Designing a minibinder against a Streptomyces hydrolase

This site poses a mixed chemical problem. A strand offers backbone groups that need hydrogen bond partners, while the surrounding helices and loops set nonpolar side chains beside charged ones. A binder must cover the greasy surface without stranding polar groups away from water.

The target is an alpha/beta hydrolase fold domain-containing protein from Streptomyces mirabilis, or possibly one domain of it: MPQPSSAVVFSPWADLTLSGDSLTGKADVDPALTAKGLRIRARDYLGETDPATPLASPVFADLTGLAPLLIQVGSHEILLDDAVRLAARAAAHDVAVELQVWPQVPHVFQGFAALLDDADAALTSAAAFTRAHWPAG

The starting design is an 88-residue minibinder: QDFFFRLSKDGPGAVILAADEDDDKVTLYLALNFFFSDDDDDPGPFFVRVKRVRIDSEDDVDEAFFSAIREVFREIFKEHPELLKLVQ

Backbone model:
């Protein structure tokens, strides 16, 4: 795959150490994911690899040179803190980054357009971000 | 970039990459990994979908985003209508 001109990520799981505060703080409101489920998935992926390894957990990576990045996350997800910390890491490494936190919506809410007005609004915003970073032709 | 492969391949969420292709056309690469668990001991099913959408003009970006995302989720909800309960 060629190097991207821009990237949009929905609800990224960016820390396989499972150290984000939202894993406990948002557990009662996240209808889709649990910390135990993520732990099982992380173990399956990592085997004996260190979960803090940057390629597995980009919150610990050198993000210098990354394409402009939009991060969208709902506040009703256990992955909220992963998204926030990824944005902070990107900013610290001089990446053009935009973090959008959408209140009281769940994991990858952009897929629920039939039930959530915010799904269309978030996709409109993501499309605008992609257009703003469209490759010069 | 390797980070987007990890995010797109092995975890929940979505990664959408806009990449300039030959002949000044842009391809959106959508990698959607959606899963849920209503049981603390079972991570639940994983729904991995990858879709590429070629876009000739930035004027078509909005339609490309909406069409691709809605098509992928329409397919998921057709196979697993119980997932609509996650937002109710």

Structures and the effects of sequence changes are all computed, not measured. Each trial modifies the working design, the best so far, and its substitutions carry forward only if they improve the prediction.

1. Changing phenylalanine 4 to methionine, arginine 6 to isoleucine and arginine 70 to asparagine gives a variant predicted to perform on par with the working design. In the first helix, position 4 loses target Val9 and Leu69, and position 6 trades hydrogen bonds for packing against target Leu55 and Pro58. Position 70 loses its salt bridge to target Asp120. Neither arginine appears essential.

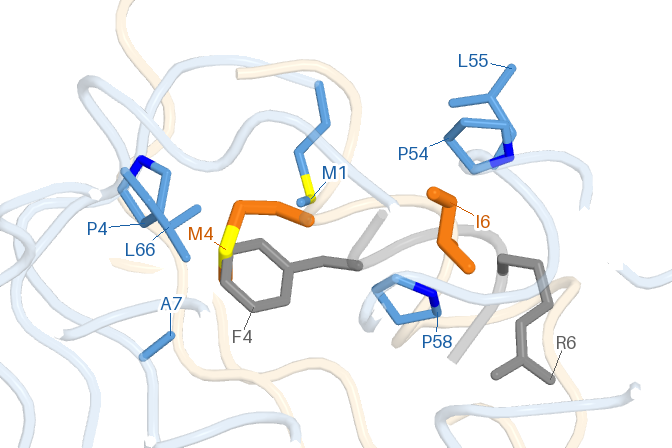
Arginine 6 to isoleucine and phenylalanine 4 to methionine near target Pro4, Leu55, Pro58 and Leu66, with old side chains gray, new ones orange and target residues blue. Only one of the repeated predictions is pictured each time, with dashes for its possible hydrogen bonds; only those that persist from model to model count as bonds in the text.

2. According to the model, aspartate 41 to serine with leucine 86 to isoleucine leaves binding unaffected. Loop position 41 only grazes the target either way. Ile86, in the third helix, keeps target Pro31, Ala32 and Phe112 and adds Pro106, a conservative exchange on a nonpolar patch.

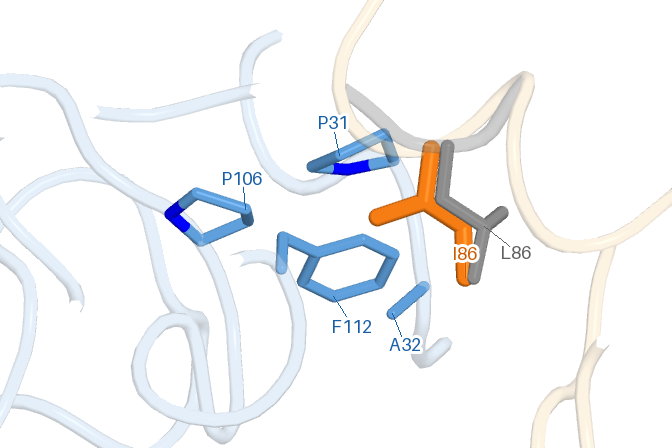
Leucine 86 to isoleucine beside target Pro31, Ala32, Pro106 and Phe112.

3. Switch valine 15 to proline and phenylalanine 34 to asparagine, and the design ends up a weaker predicted binder. Position 34, on the second strand, gives up its packing against target His107, Val108 and Phe112. Proline, which lacks an amide hydrogen, may also distort the first strand where it pairs with the target. Either could explain the loss.

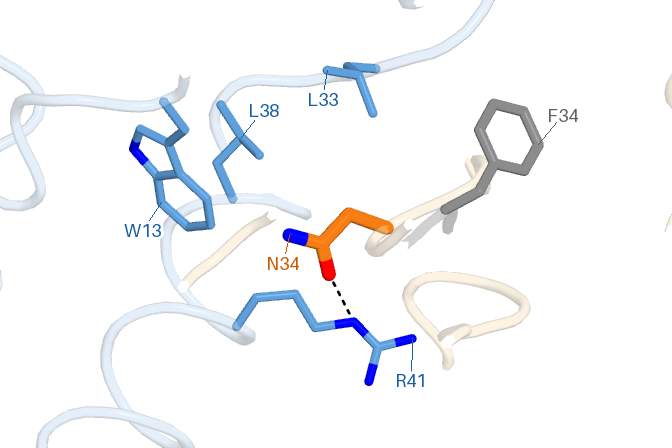
Phenylalanine 34 to asparagine near target Leu33, Leu38 and Arg41, with the old binder overlaid on the new pose.

4. With phenylalanine 36 to methionine, valine 61 to asparagine and leucine 84 to phenylalanine, predicted affinity declines. Val61, in the second helix, nestles among target Ala127, Thr130, Arg131 and Trp134, whereas polar Asn61 only brushes Arg131. This is a plausible cause, though Met36 also loosens its hold on target Ala32. Phe84 retains target Leu115.

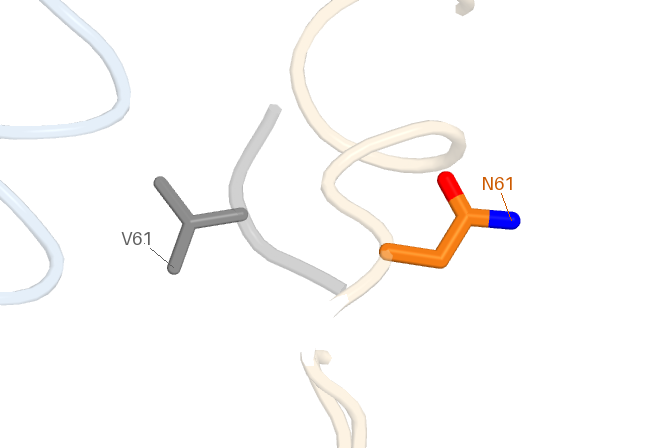
Valine 61 to asparagine, with the old binder overlaid on the new pose.

5. The computed outcome of phenylalanine 36 to tyrosine and serine 37 to threonine is no real change in binding. Both loop positions stay on target Ala32, and Thr37 adds hydrogen bonds to target Thr34. These may simply replace bonds to water.

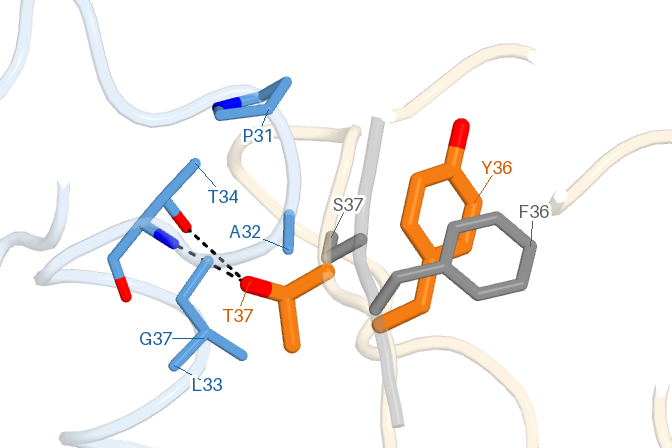
Serine 37 to threonine and phenylalanine 36 to tyrosine beside target Ala32, Thr34 and Gly37.

6. The variant with tyrosine 29 to glutamine, valine 61 to arginine and leucine 86 to isoleucine is predicted to perform worse than the working design. Arg61 keeps only target Trp134 from valine's niche. Since Ile86 is tolerated in trial 2 and Tyr29 has little contact to lose, suspicion again falls on position 61.

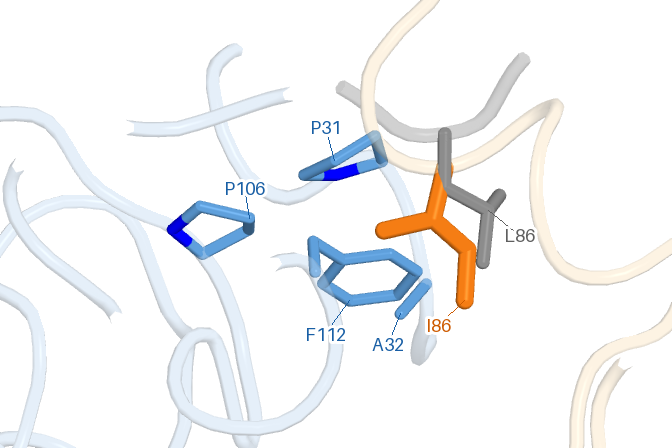
Leucine 86 to isoleucine among target Pro31, Ala32, Pro106 and Phe112.

7. In the model, alanine 18 to serine with aspartate 40 to lysine leaves binding unchanged. Strand position 18 bonds to target Ser5 and Ser6 through its backbone, which serine preserves. Lys40 largely withdraws from target Lys36, at no evident cost.

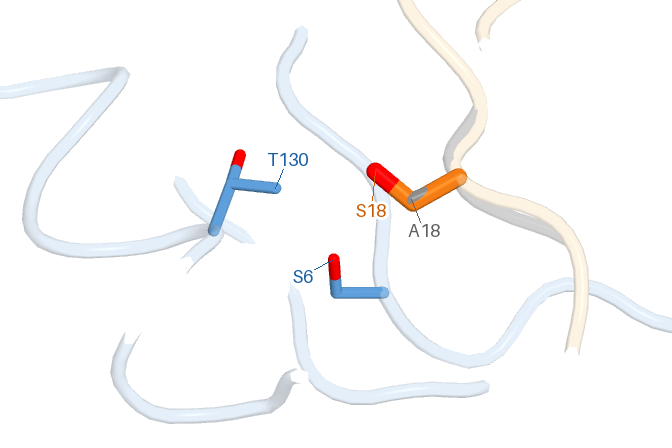
Alanine 18 to serine near target Ser6 and Thr130.

8. Change aspartate 10 to glycine and leucine 86 to alanine, and the variant is expected to bind just like the working design. Gly10 scarcely reaches target Tyr45, where aspartate rests, and Ala86 keeps only target Pro31. The trimmed side chains seem to contribute little.

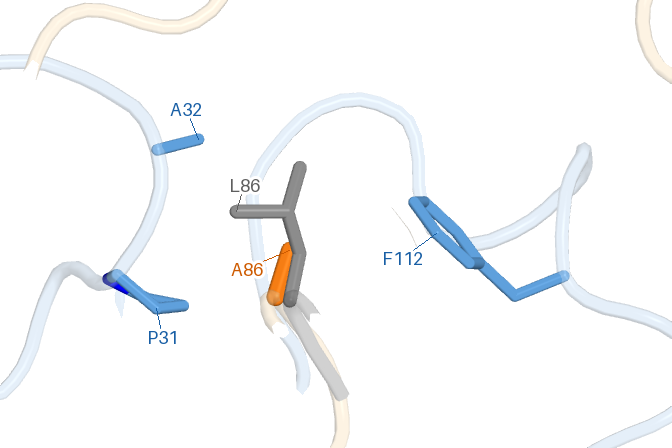
Leucine 86 to alanine near target Pro31, Ala32 and Phe112.

9. For aspartate 10 to threonine with phenylalanine 65 to tryptophan, modelled affinity holds steady. Thr10 stays against target Tyr45. In the second helix, the larger Trp65 ring adds target Val8 and Phe10 and a hydrogen bond to Thr130. More contact does not guarantee a better design.

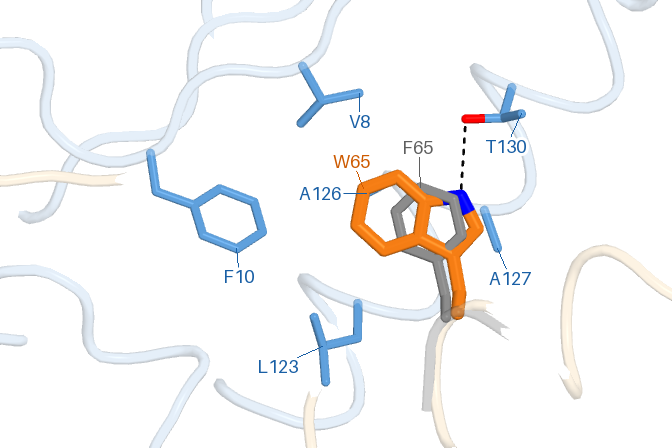
Phenylalanine 65 to tryptophan among target Val8, Phe10, Ala126 and Thr130.

10. The predicted result of lysine 9 to isoleucine and alanine 19 to glutamate is essentially unchanged binding. Position 9 has no lasting target contact in either form. Glu19 gives up alanine's contact with target Pro2, near the chain's start, which appears dispensable.

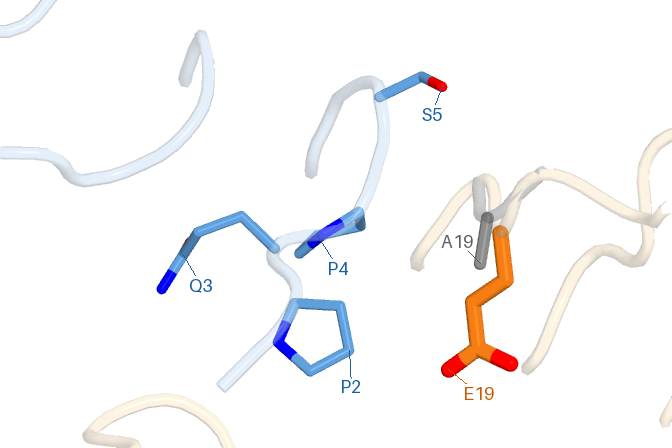
Alanine 19 to glutamate near target Pro2, Gln3, Pro4 and Ser5.

11. With glutamine 1 to methionine, proline 12 to phenylalanine and alanine 19 to phenylalanine, the variant is predicted to match the working design. Loop residue Phe12 keeps target Trp13 but exchanges Leu33, Leu38 and His107 for Leu16 and Tyr45. Phe19 shifts to target Pro135, and Met1 settles against target Leu66. Gains and losses may cancel.

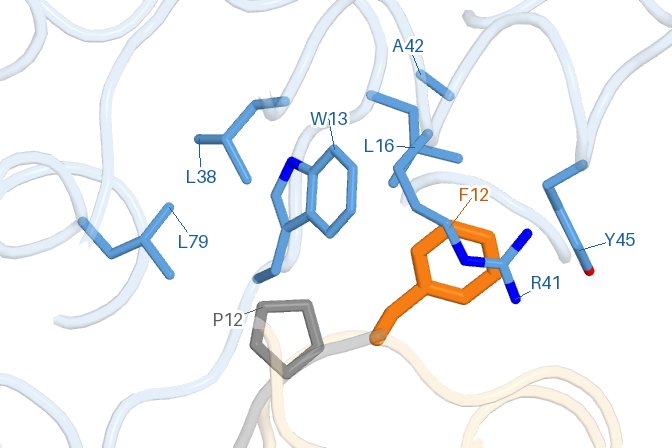
Proline 12 to phenylalanine near target Trp13, Leu16, Leu38 and Tyr45.

12. According to the model, combining aspartate 10 to lysine, phenylalanine 34 to tyrosine and isoleucine 55 to leucine increases binding. All three carry forward. Where aspartate meets only target Tyr45, the longer Lys10 also lies against Trp13 and Leu16 and bonds to the Trp13 backbone, as binder Arg6 lets go of it. Tyr34 keeps target His107 and Val108 but loses Phe112, and Leu55 retains target Trp134. Lysine's nonpolar stem and donor tip offer a likely explanation, although its effect is not isolated.

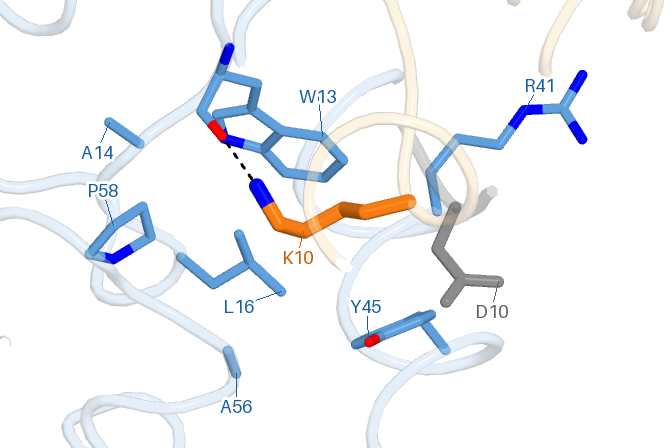
Aspartate 10 to lysine among target Trp13, Leu16, Tyr45 and Ala56.

13. Switch proline 43 to glutamine and serine 57 to tyrosine, and predicted binding ends up level with the working design. Loop residue Tyr57 gains target Pro135 and Gly137 and bonds through its backbone to Trp134. Meanwhile Gln43 loosens from target Ile40 and binder Glu58 leaves target Trp134, perhaps offsetting those additions.

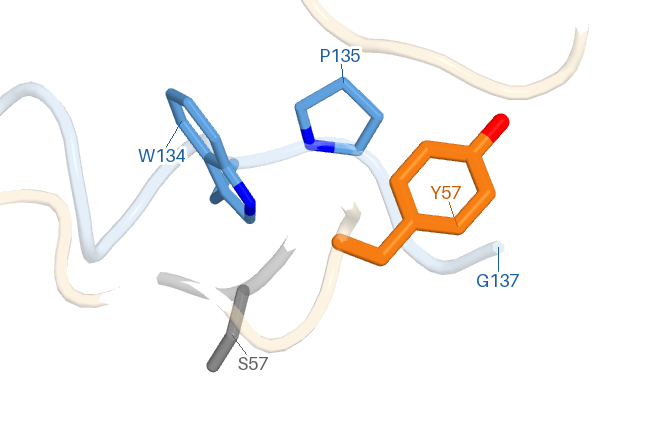
Serine 57 to tyrosine beside target Trp134, Pro135 and Gly137.

14. For phenylalanine 35 to glutamine with phenylalanine 66 to histidine, predicted affinity improves, and both are kept. Loop residue Gln35 retains target Leu33, loses Leu38 and now hydrogen bonds to Arg41. His66, in the second helix, stays against target Asp120 and Leu123 and bonds to Thr124. Each replaces a purely nonpolar ring beside polar target groups, so either or both may help.

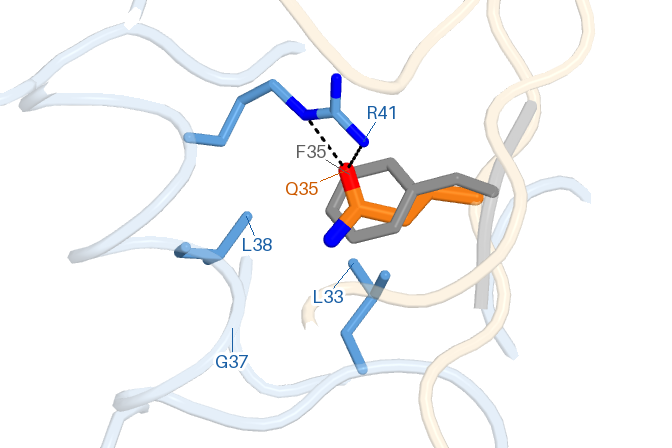
Phenylalanine 35 to glutamine near target Leu33, Leu38 and Arg41.

15. The modelled outcome of lysine 10 to arginine and glutamate 58 to alanine is no appreciable change in binding. Arg10 reproduces lysine's current bonds to the target backbone at Trp13 and Ala56, suggesting that either long cation fits. Ala58 still touches target Trp134.

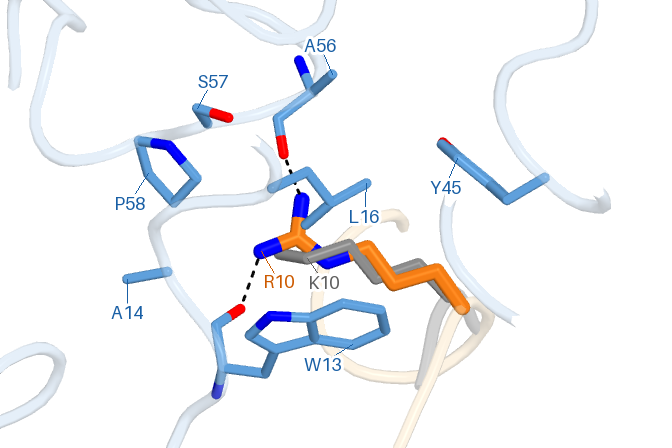
Lysine 10 to arginine among target Trp13, Leu16, Tyr45 and Ala56.

16. The variant with tyrosine 29 to phenylalanine and phenylalanine 73 to aspartate is predicted to fare worse than the working design. Phe29 keeps target Met1. Asp73, in the second helix, loses target Val108, and binder Tyr34 also loses target His107 and Val108. Placing a charge on this nonpolar patch is the likelier cause.

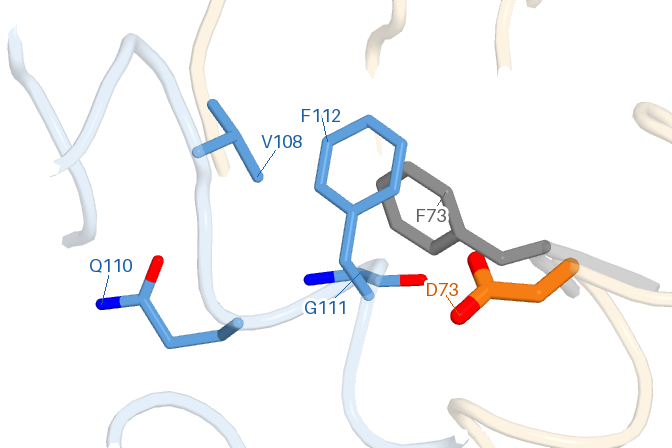
Phenylalanine 73 to aspartate near target Val108, Gly111 and Phe112.

17. In the model, aspartate 20 to leucine with serine 37 to lysine increases binding, and both are kept. Leu20 offers target Pro135 a nonpolar neighbor in place of a carboxylate. Lys37 preserves the backbone pairing with target Ala32, lies along Pro31, Ala32 and Thr34, and bonds to the Asp30 backbone. Binder Asp42 gains a salt bridge to target Lys36, while binder Gln35 loses its contacts. The two substitutions' contributions cannot be separated.

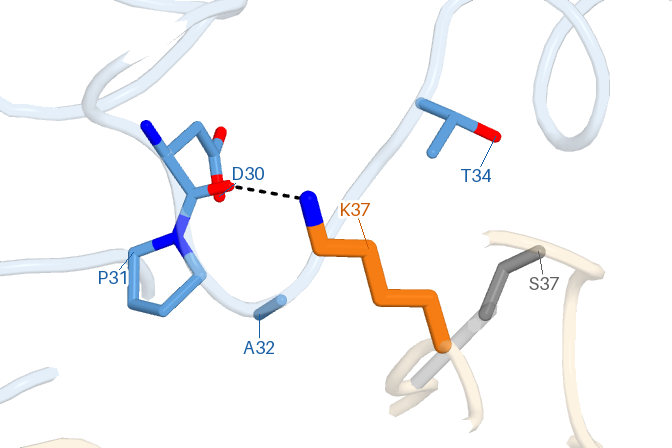
Serine 37 to lysine beside target Asp30, Pro31, Ala32 and Thr34.

The best design combines the substitutions of trials 12, 14 and 17, has a confidently modelled interface, and is predicted to be far better than the start: QDFFFRLSKKGPGAVILAALEDDDKVTLYLALNYQFKDDDDDPGPFFVRVKRVRLDSEDDVDEAFHSAIREVFREIFKEHPELLKLVQ

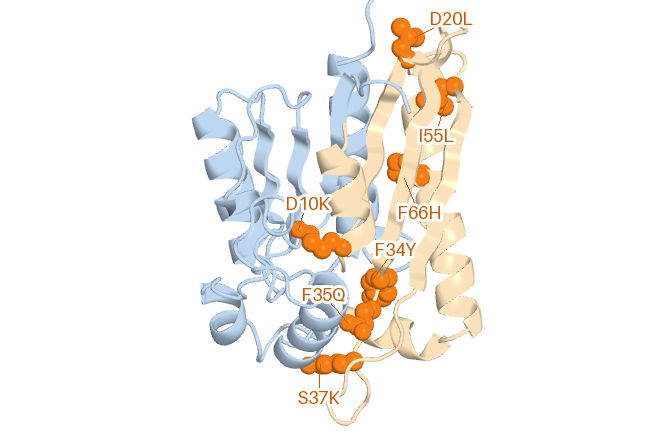
The final complex, with the target pale blue, the binder pale orange and side chains that differ from the start as orange spheres.

The predictions favor a binder whose positions 14, 16 and 18 pair through their backbones with the target strand, flanked by nonpolar packing. On the binder, Phe3 and Phe4 cover the area around target Leu66, compact Val61 and aromatic position 65 meet the helix around target Ala127, and rings at 34 and 73 cover target Val108.

Around this core, the favored designs place a long cation at 10 and lysine at 37, both reaching the target backbone, with histidine at 66 bonding to target Asp120 and Thr124 and leucine at 20 against target Pro135. These preferences are inferred from grouped substitutions. The predictions argue against polar or charged replacements at 61 and 73, and against combining proline at 15 with loss of the ring at 34. Extra bulk at 12, 19, 57 or 65 brings no evident benefit.